# Nanobody recognition of a bacterial RCK N-terminal domain-containing protein

A tryptophan near the amino terminus marked this site on the target, a bacterial RCK N-terminal domain-containing protein. Around it lay aliphatic side chains and several aspartates. The binder was a 122-residue nanobody, altered by script-chosen swaps. All structures were computed, so every effect on binding is a prediction rather than a measurement.

Target sequence: MNWILLIGDEKFNLDVIKAIKHPDSIRCYDVNEIKNRYCVDFGTDHIFYDYDETGSILMDYERKDLKKIPFKNPHIIIMTYTSEERLRNILQHSIFPKGIYVDNDFGLIIPMEEYVRLGMPTR

Starting nanobody: QVQLQESGGGLVQAGGSLRLSCAASGNISDFNRRGWYRQAPGKEREFVASIRGSRRRKYADSVKGRFTISRDNAKNTVYLQMNSLKPEDTAVYYCAVDDRFFSLDEGKQLYWGQGTQVTVSS

Backbone model:
């Protein structure tokens, strides 16, 4: 499985994700055994959304990367996917809140709108 | 429940190299922090190196430029390449998984391996 990071302000959490329509999903649920994990199941593939409740991910960011994030108290959700085609379809067709940033974990930290425009590079 | 198995420790002459391995099993998130800590006799356990995700690496100042952390996701294994070893690197080396980003409630914690001895002779 591969991942990108979704970065928002202090109001960004799984409730925001749950309000997003996921085209072609067959079920969506909180994972009982893993607090703060939301699953969107498409049958042959899935997406996990994991909310970083402790803020521990930002502790690993270098100062140069922190400067790219415009939020005073950023919240991070890990978007884990089994299909790149699914990731691209969801980001292109679902309505994420405005102002969310993406970290592709390969050196790109940019607004979601720009990430989509660049073709959603995952490496 | 996460199980961690260290390997690769041993006795090496100063200036030499060792590669430590940490294989993980159990239910671990893909984006956890993996790391290495060490403890010399009579000292507190200290941070050595960590990696989160694909590329976010950190090192203690005492090992920068000499040690390299890496991961192999297919084997669920993290490595510590230790070059230019010094007698002060002598310690028990512990691997760790930090999975605490999920929740504050359930005693999310650093999971520790059993440790592997590294001894650097002068």
């Amino acid at each position: 499985m591969n991942w990108i990071l979704l970065i928002g302000d202090e109001k960004f959490n799984l409730d925001v994700i749950k309000a997003i329509k996921h085209p072609d999903s067959i079920r969506c649920y909180d994972v009982n055994e893993i607090k703060n994990r939301y699953c969107v199941d498409f049958g042959t593939d899935h997406i996990f959304y994991d909310y970083d409740e402790t803020g521990s991910i930002l502790m690993d960011y270098e100062r140069k990367d922190l400067k790219k994030i415009p939020f005073k108290n950023p919240h991070i959700i890990i978007m884990t996917y089994t299909s790149e085609e699914r990731l691209r379809n969801i980001l292109q067709h679902s309505i994420f809140p405005k102002g969310i940033y993406v970290d592709n974990d390969f050196g790109l930290i940019i607004p979601m709108e720009e990430y989509v425009r660049l073709g959603m590079p995952t490496r | 429940q996460v199980q961690l198995q260290e390997s690769g420790g041993g006795l090496v002459q100063a200036g030499g190299s060792l590669r430590l391995s940490c294989a993980a099993s159990g239910n671990i998130s893909d984006f956890n922090r993996r790391g290495w800590y060490r403890q010399a006799p009579g000292k507190e356990r200290e941070f050595v190196a960590s990696i989160r995700g694909s590329r976010r690496r950190k090192y203690a100042d005492s090992v920068k430029g000499r040690f390299t952390i890496s991961r192999d996701n297919a084997k669920n294994t993290v490595y510590l390449q230790m070059n230019s070893l010094k007698p002060e690197d002598t310690a028990v080396y512990y691997c760790a998984v930090d999975d605490r980003f999920f929740s504050l409630d359930e005693g999310k914690q650093l999971y520790w391996g059993q440790g592997t001895q590294v001894t650097v002779s002068s």

Numbering runs sequentially along each chain, and every swap was in the binder. Initially, its first binding loop, CDR1, set Phe31 against target Trp3, Leu5, Ile57 and Ile78. CDR2 presented basic side chains to target Asp60, Asp65, Asp103 and Asp105, while CDR3 reached target Lys35 and Asp52.

## CDR2 and the aspartates

Arg55→Lys with Lys58→His: a far worse predicted binder than the start. Arg55 had rested against target Asp105 and Phe106, and Lys58 had hydrogen-bonded to the target's Met59 backbone. The mutant could not be placed reliably, leaving the cause unresolved.

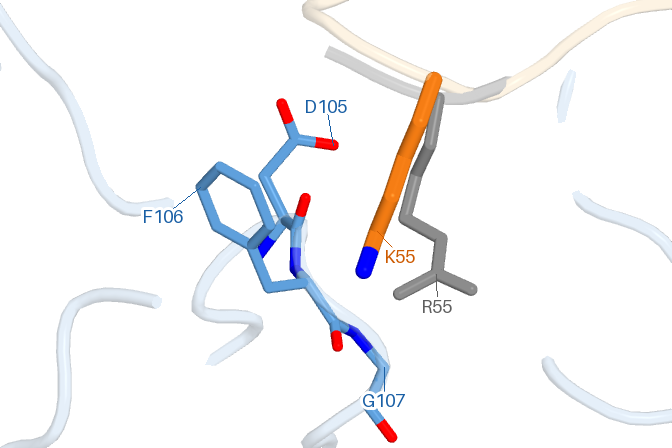
Arg55→Lys, overlaid on the earlier pose near target Asp105, Phe106 and Gly107, with the old side chain gray, the new orange and target residues blue. The close-ups each come from a single predicted structure, whose polar contacts are dashed; some don't hold up in repeat predictions, and the text doesn't count them.

With Arg56→Tyr and Phe102→His in place, the binder was predicted to roughly match the start. Tyr56 lay against target Asp60 and Tyr61 but lacked arginine's salt bridges to Asp65 and Asp103. His102 met target Ile34 and hydrogen-bonded to Asp50, possibly compensating.

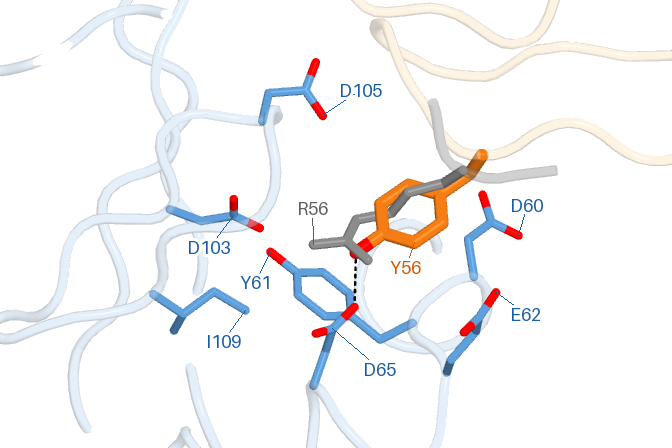
Arg56→Tyr beside target Asp60, Tyr61, Asp65 and Asp103.

For Gly53→Asp with Phe102→Tyr, predicted binding deteriorated sharply, and no dependable pose emerged. Gly53 had grazed target Trp3 and Asp105, so a carboxylate there may have brought crowding or repulsion, although the tyrosine could also have been responsible.

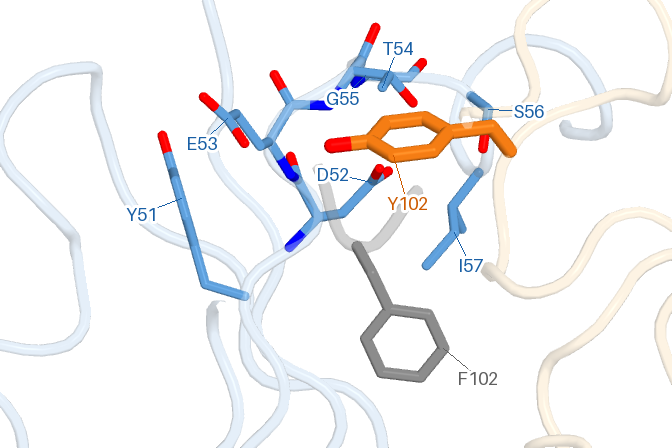
Phe102→Tyr, overlaid on the earlier pose along target Tyr51 through Ile57.

The Arg56→Lys and Asp105→Pro mutant showed approximate parity with the start in computed binding. Lys56 paired with target Asp103 and Asp105 instead of Asp65 and Asp103, suggesting that this acidic cluster could accommodate either cation. Binder Pro105 gave up the salt bridge to target Lys35. The start remained the best design so far.

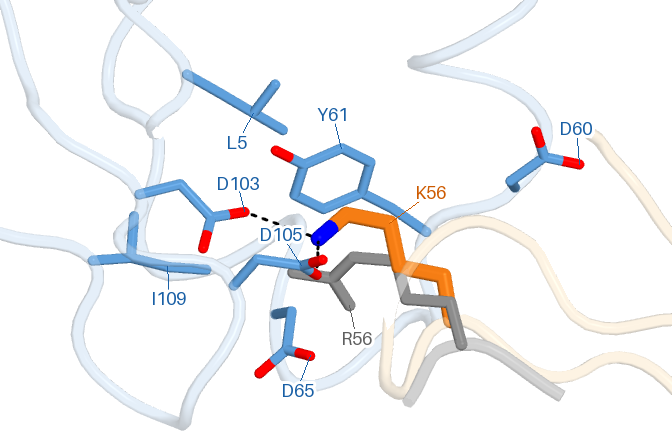
Arg56→Lys among target Tyr61, Asp65, Asp103 and Asp105.

Ser54→Arg with Lys58→Arg: a better predicted binder. Arg54 kept serine's backbone hydrogen bond to target Asp105, lay against Trp3 and Phe106, and hydrogen-bonded to Asn2. Arginine's long chain and flat, charged tip plausibly suited this aromatic and acidic patch. Arg58 stayed against target Asp60 but lost the bond to Met59. Neither swap was tested alone, and both were carried forward.

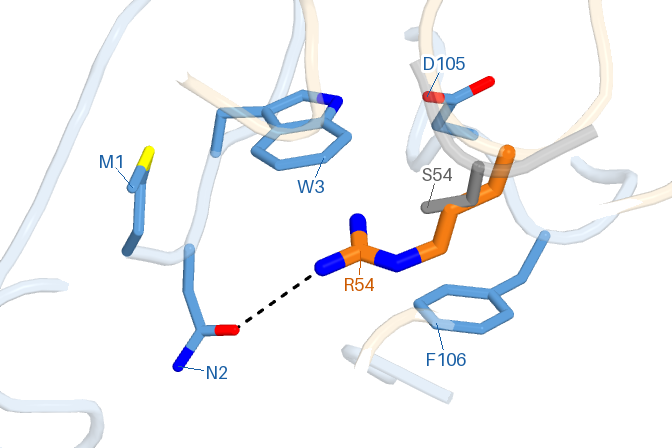
Ser54→Arg beside target Asn2, Trp3, Asp105 and Phe106.

## The surface around target Trp3

With Phe31→Glu and Arg52→Phe in place, the binder was predicted to fall far below the best design so far. Glu31 retained only target Trp3 from the hydrophobic patch, while Phe52 lost arginine's polar bonds to target Ser56 and Asp60. The pose shifted, perhaps because a carboxylate is costly to bury against nonpolar side chains.

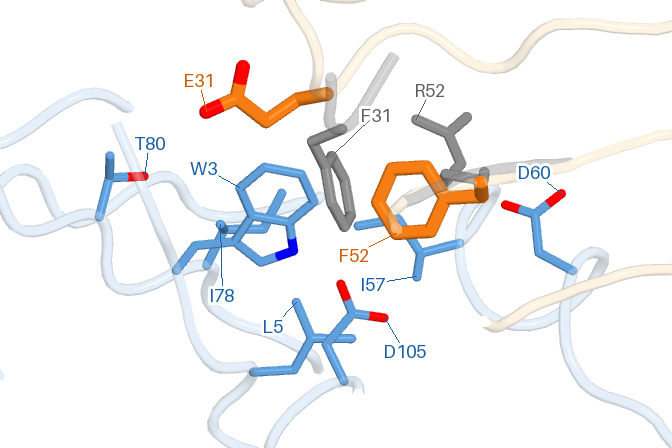
Arg52→Phe and Phe31→Glu with target Trp3, Leu5, Ile57, Asp60 and Ile78.

For Gly53→Ser with Arg54→Gln, the takeaway was weaker predicted binding. Ser53 gained a hydrogen bond to target Asp105, but the shorter, neutral Gln54 made no lasting contact, and binder Asp30 left target Trp3. The new bond apparently could not replace what arginine had supplied.

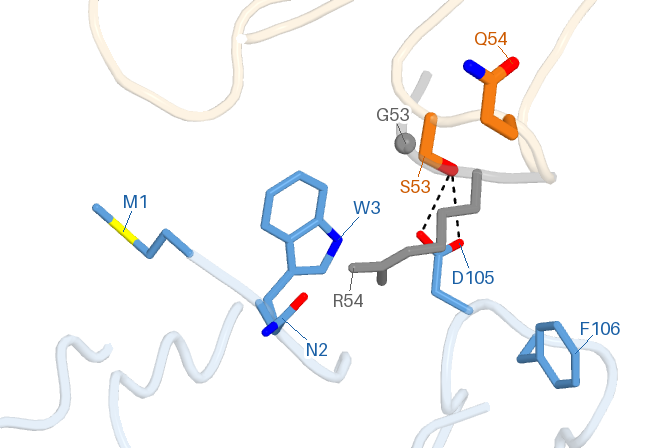
Arg54→Gln and Gly53→Ser near target Asn2, Trp3, Asp105 and Phe106.

Modelled binding of the Phe31→Leu and Arg57→Ala mutant showed a loss relative to the best design so far. Leu31 reached target Trp3 and Ile78 but no longer Leu5 or Ile57. Because Arg57 had only brushed the target, incomplete filling of the hydrophobic patch seemed the likelier cause.

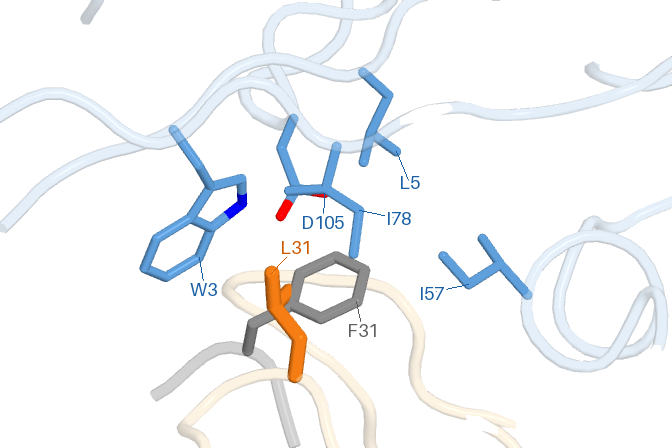
Phe31→Leu amid target Trp3, Leu5, Ile57 and Ile78.

Phe31→Lys with Leu104→Val: a far worse binder by prediction. Lys31 hydrogen-bonded to target Thr80 but also missed Leu5 and Ile57. Val104 lost leucine's contacts with target Arg37, Asp50 and Ile78, and binder Arg54 withdrew from target Asn2 and Trp3. The losses thus spread across all three loops.

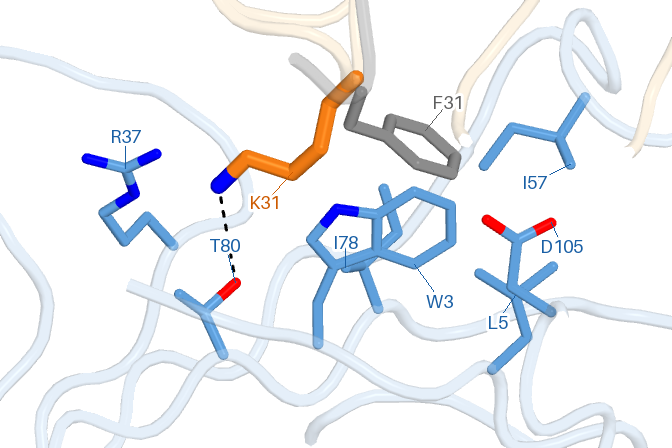
Phe31→Lys with target Trp3, Leu5, Ile57, Ile78 and Thr80.

## The helix bearing target Asp60

With Arg52→Gln and Arg58→Glu in place, the binder was expected to underperform the best design so far by a wide margin. Both arginines had touched target Asp60. Removing one positive charge and reversing the other may have made that approach repulsive, but the mutant's pose was too uncertain to confirm this.

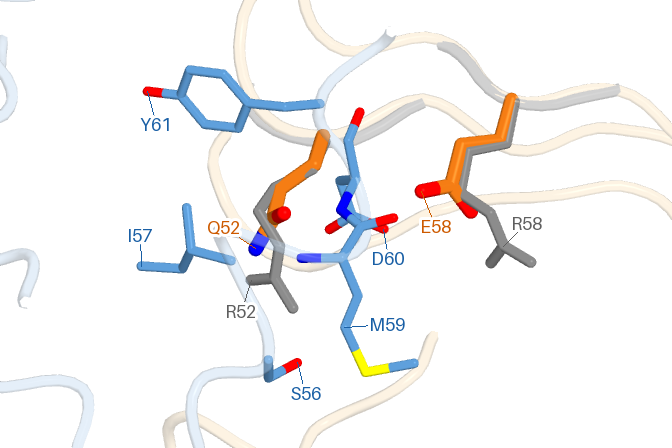
Arg52→Gln and Arg58→Glu, overlaid on the earlier pose near target Ser56, Ile57 and Asp60.

For Arg34→Met with Arg52→Leu, predicted binding improved. Leu52 stayed against target Ile57 and Asp60 while surrendering the Asp60 salt bridge and Ser56 hydrogen bond, suggesting that nonpolar packing could suffice there. Binder position 34 made no persistent contact before or after, though an indirect effect remained possible. Elsewhere, binder Asp30 gained target Met1, and binder Phe102 gained target Ile34. Both swaps entered the best design so far.

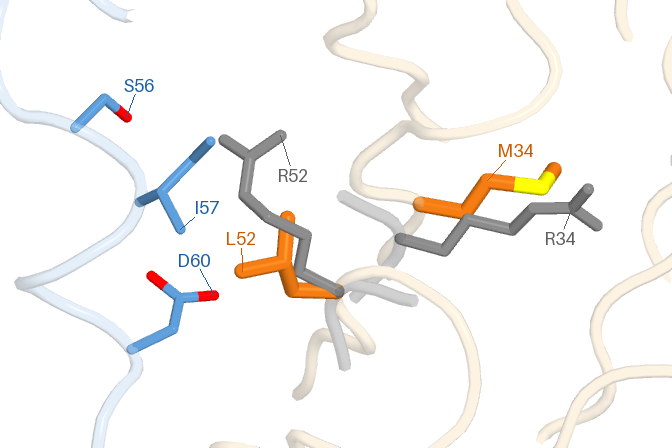
Arg52→Leu and Arg34→Met with target Ser56, Ile57 and Asp60.

The Arg33→Val and Arg54→Phe mutant registered a large loss in computed binding and had no trustworthy pose. Arg33 had hydrogen-bonded to target Ser56 and paired with Asp60, while Arg54 had hydrogen-bonded to target Asn2. Neither new side chain could supply such bonds, a plausible reason for the decline.

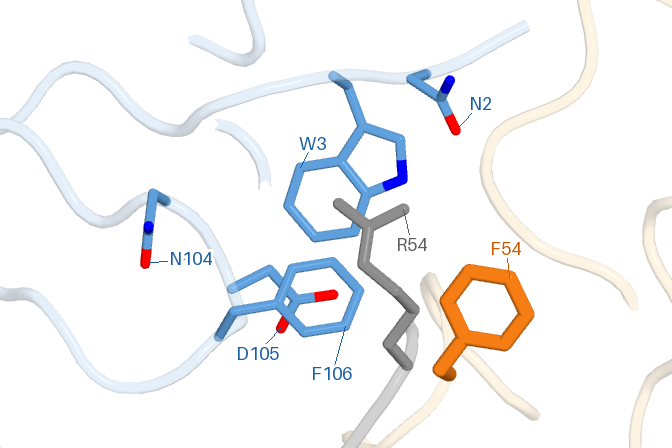
Arg54→Phe near target Asn2, Trp3, Asp105 and Phe106.

## The target's loops and the adjoining strands

Ser29→Phe with Asp105→Arg: essentially no change in predicted binding. Whereas serine had skimmed target Arg37, Phe29 leaned on both Arg37 and Ile34. Binder Arg105 added hydrogen bonds to the target backbone at Asn32 and Glu33. Binder Phe102 lost target Ile34, however, perhaps offsetting these additions. Neither swap was kept.

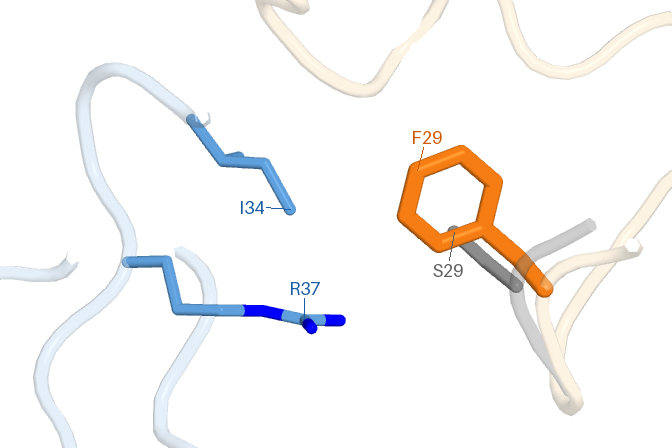
Ser29→Phe beside target Ile34 and Arg37.

With Arg55→Thr and Arg56→Lys in place, the modelled binder appeared about equal to the best design so far, which was retained. Thr55 traded contact with target Phe106 for hydrogen bonds to Asp105. Lys56 again paired with target Asp103 and Asp105, consistent with an acidic cluster that accepted alternative partners.

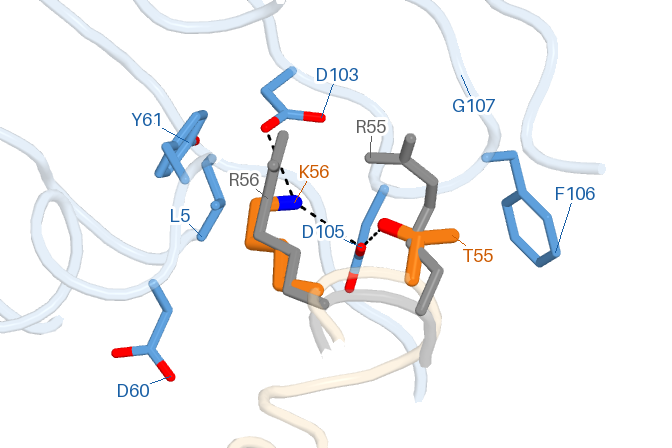
Arg56→Lys and Arg55→Thr among target Tyr61, Asp103, Asp105 and Phe106.

For Leu52→Pro with Arg56→Asn, expected binding fell steeply, and the mutant's placement was uncertain. Asparagine could not reproduce the salt bridges to target Asp65 and Asp103, but the earlier Tyr56 mutant had tolerated their loss. Proline, which restricts the backbone, may therefore have distorted CDR2.

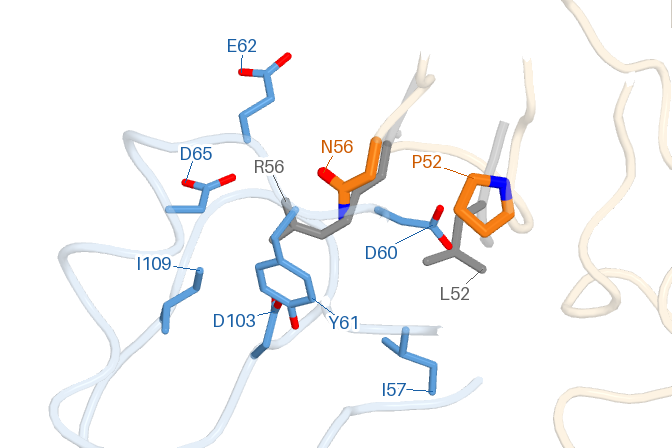
Arg56→Asn and Leu52→Pro near target Ile57, Asp60, Asp65 and Asp103.

When binding was modelled for Asp30→Ser with Arg54→Gly, the result was a heavy loss, without a reliable pose. Both original residues had touched target Trp3. Glycine removed the side chain spanning target Asn2 and Phe106 and may have loosened the loop, though serine's share remained unknown.

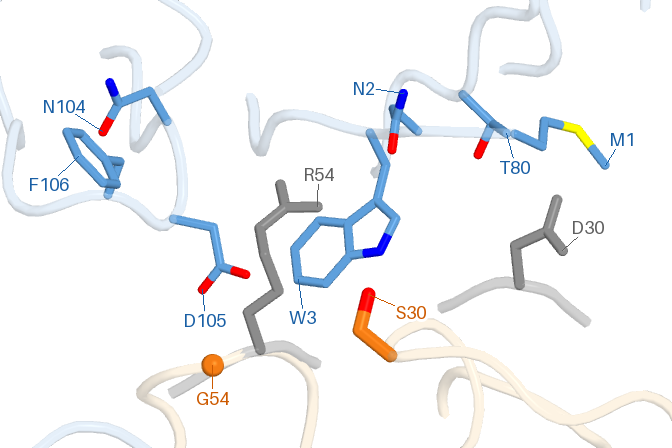
Arg54→Gly and Asp30→Ser with target Met1, Asn2, Trp3 and Phe106.

Phe31→Asp with Phe102→His: a far worse predicted binder. In a shifted pose, Asp31 paired with target Arg37 but sat near the like-charged Asp50 and lost Leu5, Ile57 and Ile78. His102 merely brushed target Ser56, abandoning Ile34, Lys35, Asp50 and Ile78. Histidine had been tolerated in an earlier mutant, making the aspartate the stronger suspect.

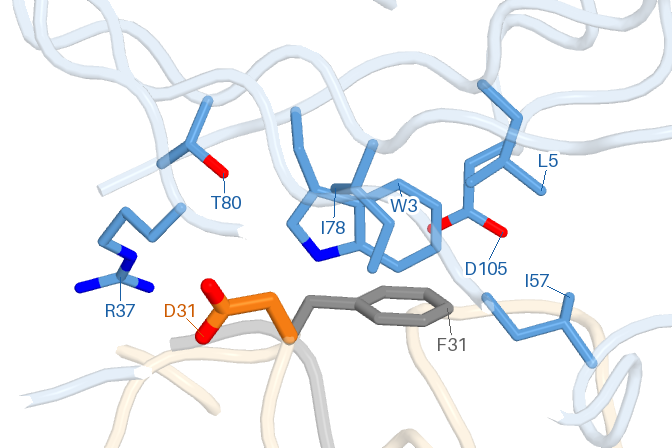
Phe31→Asp amid target Trp3, Leu5, Arg37, Ile57 and Ile78.

## The whole interface

The best design overall carried Arg34→Met, Arg52→Leu, Ser54→Arg and Lys58→Arg. It was predicted to bind far better than the start, through a confidently modelled interface.

Final nanobody: QVQLQESGGGLVQAGGSLRLSCAASGNISDFNRMGWYRQAPGKEREFVASILGRRRRRYADSVKGRFTISRDNAKNTVYLQMNSLKPEDTAVYYCAVDDRFFSLDEGKQLYWGQGTQVTVSS

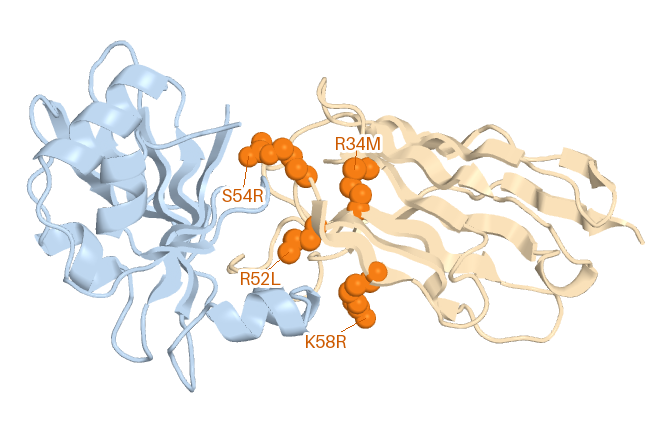
The final complex, with the target pale blue, the binder pale orange and side chains differing from the start as orange spheres.

The predictions favored a hydrophobic center bordered by cations, although paired swaps left individual contributions inferred. Binder position 31 was best served by phenylalanine, covering target Trp3, Leu5, Ile57 and Ile78. Binder position 54 favored arginine, linking target Asn2 and Trp3 to Asp105 and Phe106. At the target's Asp60 helix, the preferred arrangement combined binder Arg33 and Arg58 with an aliphatic Leu52, while binder Phe102 added packing against target Ile34 and Ile78.

Binder positions 29, 55, 56 and 105 accepted some alternatives without predicted gain. The changes to avoid were those found in mutants with weaker predicted binding: a charged or smaller residue at 31, loss of arginine at 54, proline at 52, and acidic side chains at 53 or 58, facing the target's aspartates.